Researcher: What is the target, and where does the binder sit?

Modeller: It is stage V sporulation protein S from Streptomyces. The site spans a helix face, a neighboring strand and nearby loops. All structures and outcomes here are computed predictions, and none comes from an experiment.

Researcher: The target sequence is MDPKKENGADDAVFFVKSSTSATDLGAAVAHAIYARKNITLRAIGAGAINQAVKSVPIAQGYAGSRGHRLAMRPAFFTATVPEGEVSGLSFVVFDEAA

The starting binder is SLTEKEEIAALRAEAENLMRQAEQAKSPEEKNAILDKLESAVVVIMQALANASKEYKPEVRQIIADADRFIDKNRQ

Predicted starting complex, target first:
């Protein structure tokens, strides 16, 4: 997946790897919340899923002082890669407080 | 890598271009629209930071910090 590929102006889709910094990703999620983006984290494999999930409480740490309260909803997804199809988890991140 | 360096330079150039456009805006509405685009660019740059090699993380952090400071100074 090319990290420069974006869905739309209001969407922030983060492709997470096992090597992705959860701390840096958490800051990115917080900024996406500040910019009122529709946030999706996509992760294939246990390592990437760990980093994606950890990023949300880290983002909460950044965003809480501004009154945001983050939640996430997981779902299965399938991606097409050169080797065929792979499945993973997507996490929609949203602000419960408005 | 050279490809990573080039990608970071492109992100920096876009952020700097948006900051210049915001400085030249002729109305508050135009300026705020450009600042919204800069906020969106910052989100993309922060995604790049999360995946950046250790060598490039300080440079990417600086781009983000400069853009955030500009937004804070120029919004409202």

What do V43->N and R61->P do together?

Modeller: The variant scores far below the starting design. V43, in the binder's second helix, rests against target H31 and A32, while R61, in the third, forms a salt bridge with target D24. With both replaced, no reliable pose emerges. Asparagine adds polarity to a packed spot and proline removes a charge and strains a helix, so either could be responsible.

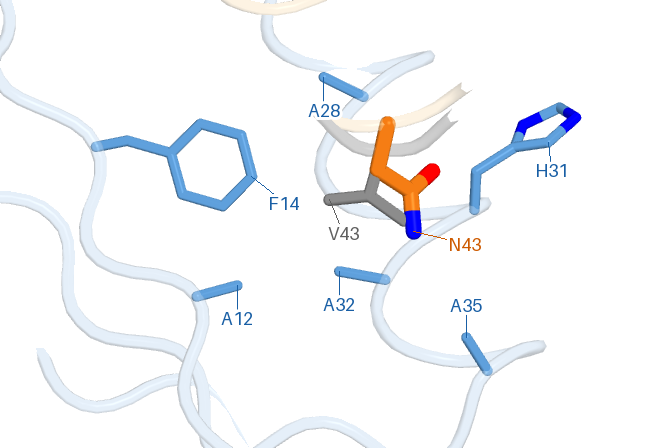
V43->N overlaid on the earlier pose near target F14, H31 and A32, with the old side chain gray, the new one orange and target residues blue. Only one of the repeated predictions is pictured each time, with dashes for its possible hydrogen bonds; the text counts only contacts that most of the models share.

Researcher: And S40->D with P58->K?

Modeller: That pair is computed to be unfavorable. Binder S40, in the second helix, hydrogen-bonds to target K37; aspartate packs against that lysine and forms a salt bridge instead. Position 58, in the third helix, has no lasting target contact either way. The contacts don't explain the decline.

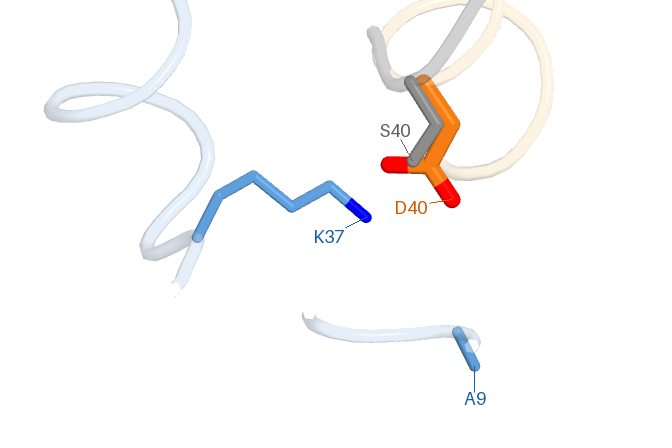
S40->D beside target A9 and K37.

Researcher: What about Q47->E and A50->P?

Modeller: They are predicted to be very harmful, leaving the placement uncertain. Both sit in the second helix. Q47 hydrogen-bonds to the backbone of target V13 and leans on F14. A50 nestles against target D24 and L25, with a backbone hydrogen bond to S21. Glutamate lacks glutamine's donor group and proline distorts helices; both are plausible causes.

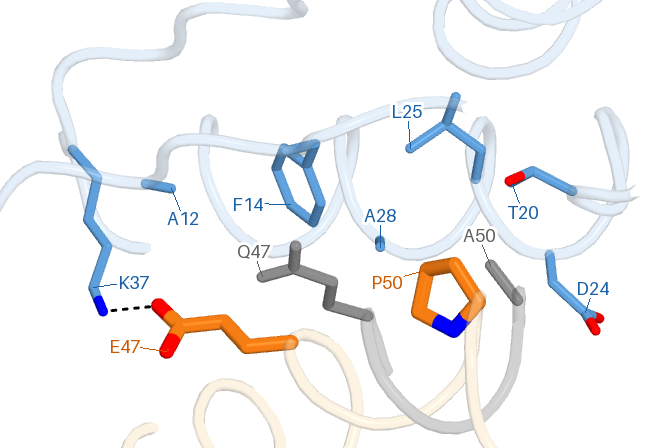
Q47->E and A50->P near target F14, D24 and L25.

Researcher: How does N51->L fare?

Modeller: It is far inferior by the score. N51, in the second helix, hydrogen-bonds to target T20, and with leucine there is no dependable pose. Leucine is similar in size but cannot form that bond, suggesting that this spot needs a polar group.

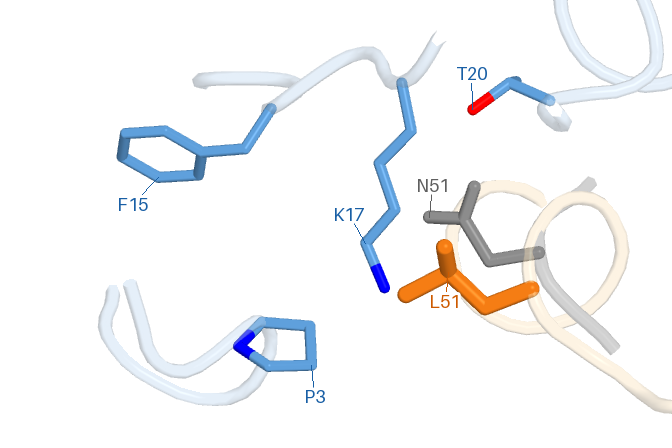
N51->L overlaid on the earlier pose near target F15, K17 and T20.

Researcher: What happens with A10->P and D72->P?

Modeller: These are predicted to be beneficial, giving a new best design so far. The positions lie in the first and third helices, and neither keeps contact with the target before or after. Prolines usually disturb helices, and the contacts offer no explanation for this gain.

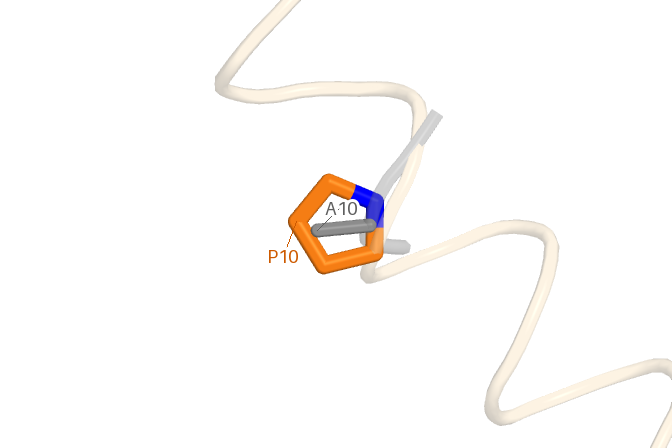
A10->P, with no target residue close enough to draw.

Researcher: With those carried forward, what about S40->P and D68->S?

Modeller: The variant falls far below the best design so far in score and has no trustworthy pose. In that design, S40 hydrogen-bonds to target K37, and D68, in the third helix, to target H31. Proline lacks the hydroxyl, and serine may be too short to replace aspartate.

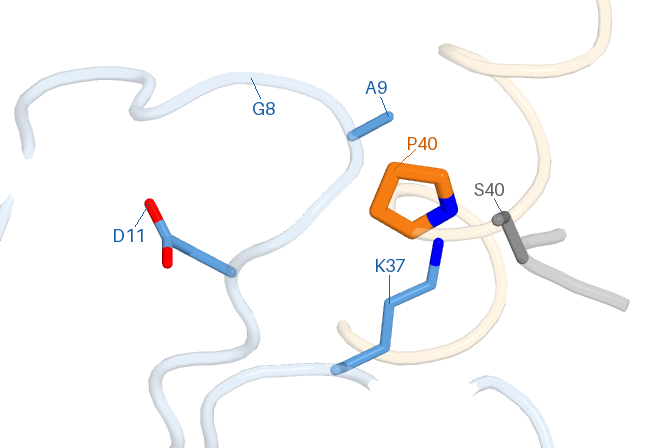
S40->P near target A9, D11 and K37.

Researcher: And S40->T with V42->M?

Modeller: Together they are computed to be strongly unfavorable, and the binder cannot be placed with confidence. Threonine retains a hydroxyl for target K37 but adds a branch. V42, in the second helix, only grazes target H31, and methionine is longer. Crowding at either position is possible.

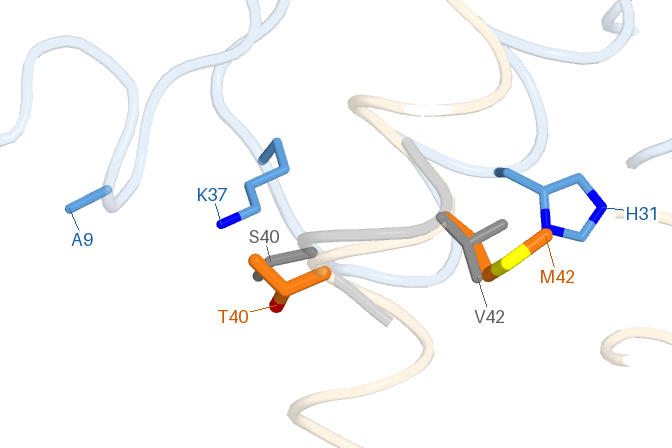
S40->T and V42->M near target H31 and K37.

Researcher: What comes of L49->W and R61->Q?

Modeller: The pair is predicted to be deleterious. Tryptophan lies against target D24 from the second helix, as leucine does, but glutamine gives up R61's salt bridge to it. Binder N51 gains a hydrogen bond to the target F15 backbone and packing against T20. The lost charge or added bulk may outweigh those gains.

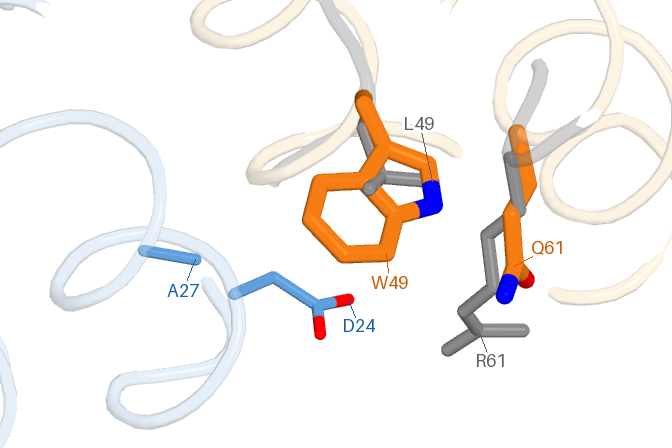
L49->W and R61->Q beside target D24 and A27.

Researcher: How about Q47->G?

Modeller: It is superior by the score and becomes the best design so far. Glycine gives up the bond to target V13 and merely brushes F14 and A28. Binder N51 gains a hydrogen bond to the target F15 backbone, while the R61 salt bridge and D68 hydrogen bond disappear. Removing the side chain may let the helix settle more comfortably against the strand.

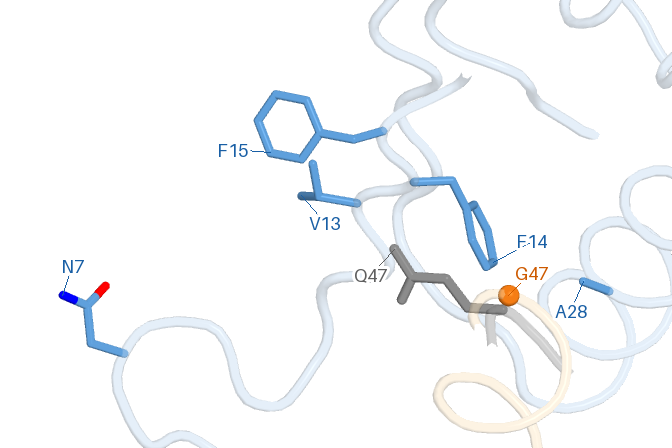
Q47->G near target V13, F14, F15 and A28.

Researcher: From there, what do S40->G and G47->D do?

Modeller: They are predicted to be highly harmful. Glycine removes the hydroxyl that bonds to target K37, and aspartate puts a charge beside the nonpolar F14 and A28. No convincing pose remains, and the two effects cannot be separated.

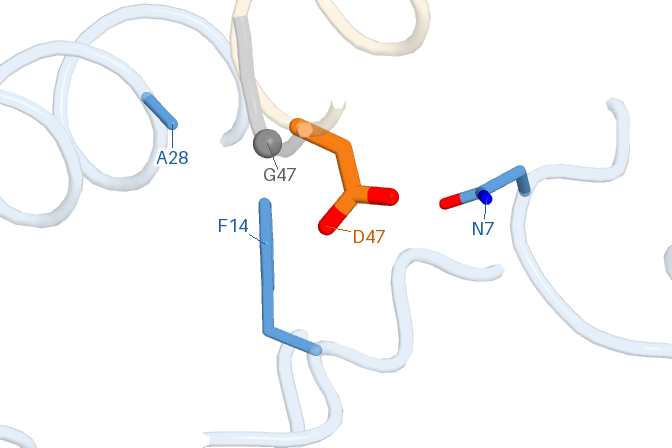
G47->D near target N7, F14 and A28.

Researcher: And V43->F with M46->Y?

Modeller: This variant scores far below the best design so far, without a settled pose. There, V43 fits against target F14, H31 and A32, and M46, one helical turn along, against A27, A28 and H31. Aromatic rings may be too bulky for this close approach to the target helix.

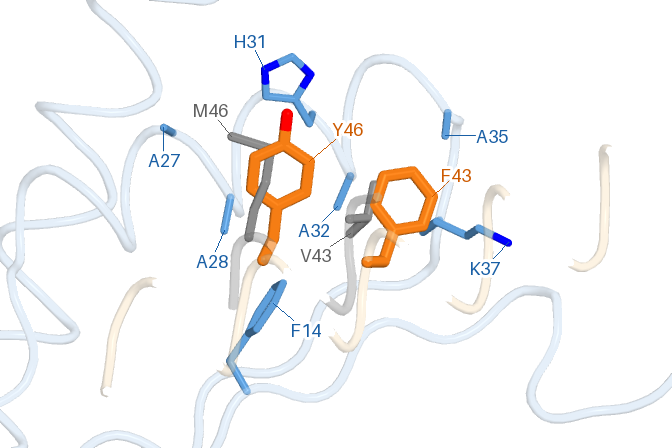
V43->F and M46->Y near target F14, A28, H31 and A32.

Researcher: What does L49->M do?

Modeller: The substitution is computed to be unfavorable. Methionine rests on target D24 just as leucine does, and neither complements its charge. The contacts don't account for the difference.

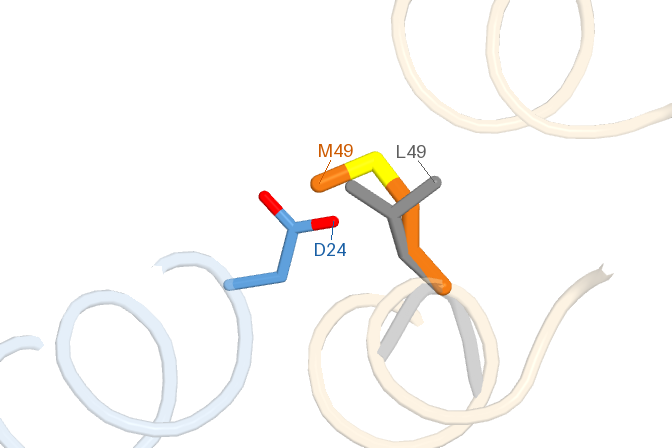
L49->M beside target D24.

Researcher: What about M46->A and L49->K?

Modeller: They are predicted to be helpful, and both enter the best design so far. Lysine keeps the packing against target D24 and adds a salt bridge. Alanine touches only target A28, while binder V42 and D68 now pack against H31, with D68 regaining its hydrogen bond. Charge pairing and extra room around H31 could each contribute.

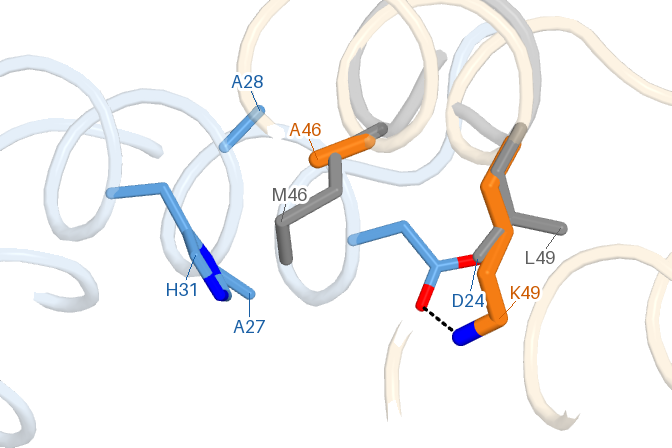
M46->A and L49->K near target D24, A28 and H31.

Researcher: How does K57->R compare?

Modeller: It is inferior by the score. K57, in the third helix, forms a salt bridge with target D24, whereas arginine holds no stable contact. The charge is unchanged, so lysine's reach and shape probably suit this spot better.

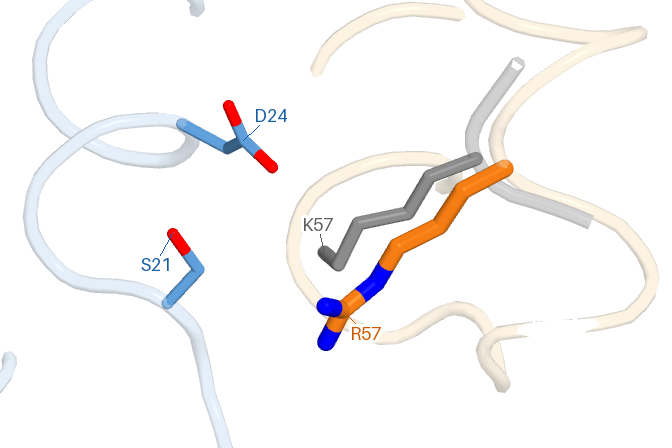
K57->R near target S21 and D24.

Researcher: And G47->K with K49->F?

Modeller: That combination is predicted to be severely deleterious. Lysine at 47 bonds to the target V13 backbone and packs on F14, much as the original glutamine does, but binder V43 loses its contact with F14. Phenylalanine still touches target D24, without the salt bridge. Bulk at 47, the missing charge at 49, or both may be the cause.

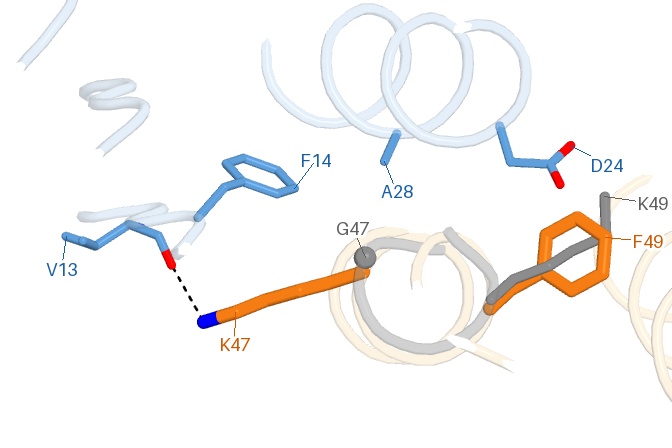
G47->K and K49->F near target V13, F14 and D24.

Researcher: What does A50->K do?

Modeller: It scores far below the best design so far, and its position on the target is unresolved. Alanine sits tightly against target D24 and L25, with its backbone bonded to S21. Lysine probably cannot fit there, despite the acid nearby.

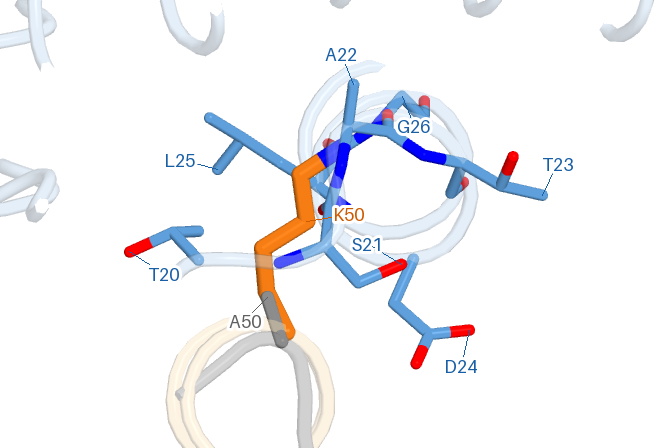
A50->K overlaid on the earlier pose near target S21, D24 and L25.

Researcher: Which design is best overall?

Modeller: The one carrying A10->P, M46->A, Q47->G, L49->K and D72->P. It scores far above the start and has a confidently predicted interface.

Its sequence is SLTEKEEIAPLRAEAENLMRQAEQAKSPEEKNAILDKLESAVVVIAGAKANASKEYKPEVRQIIADADRFIPKNRQ

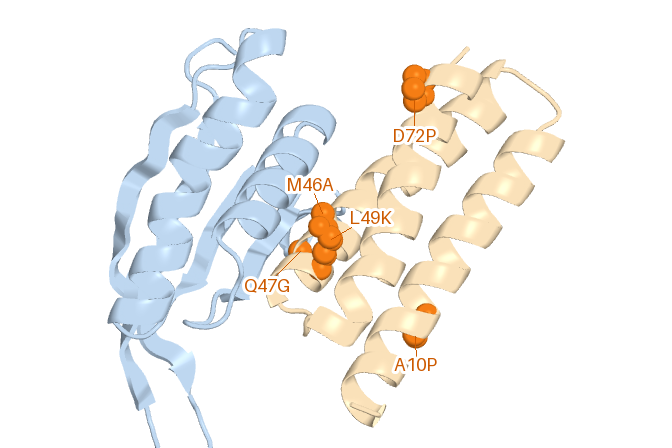
The final complex, with the target pale blue, the binder pale orange and side chains that differ from the start as orange spheres.

Researcher: So what does this target want from a binder?

Modeller: The predictions favor a closely fitting helix with small side chains at its center: A46 against target A28, G47 beside F14, and A50 against D24 and L25. Binder V42 and V43 supply compact nonpolar packing around target H31, with V43 also reaching F14 and A32.

Around that center, they favor polar partners: binder K49 and K57 for target D24, N51 for T20 and the F15 backbone, S40 for K37, and D68 for H31.

They argue against lysine at 50, leucine at 51, methionine at 49 and arginine at 57. Aromatics at 43, 46 or 49, charges at 47 and prolines at contact positions also look worth avoiding, though that evidence comes from paired substitutions.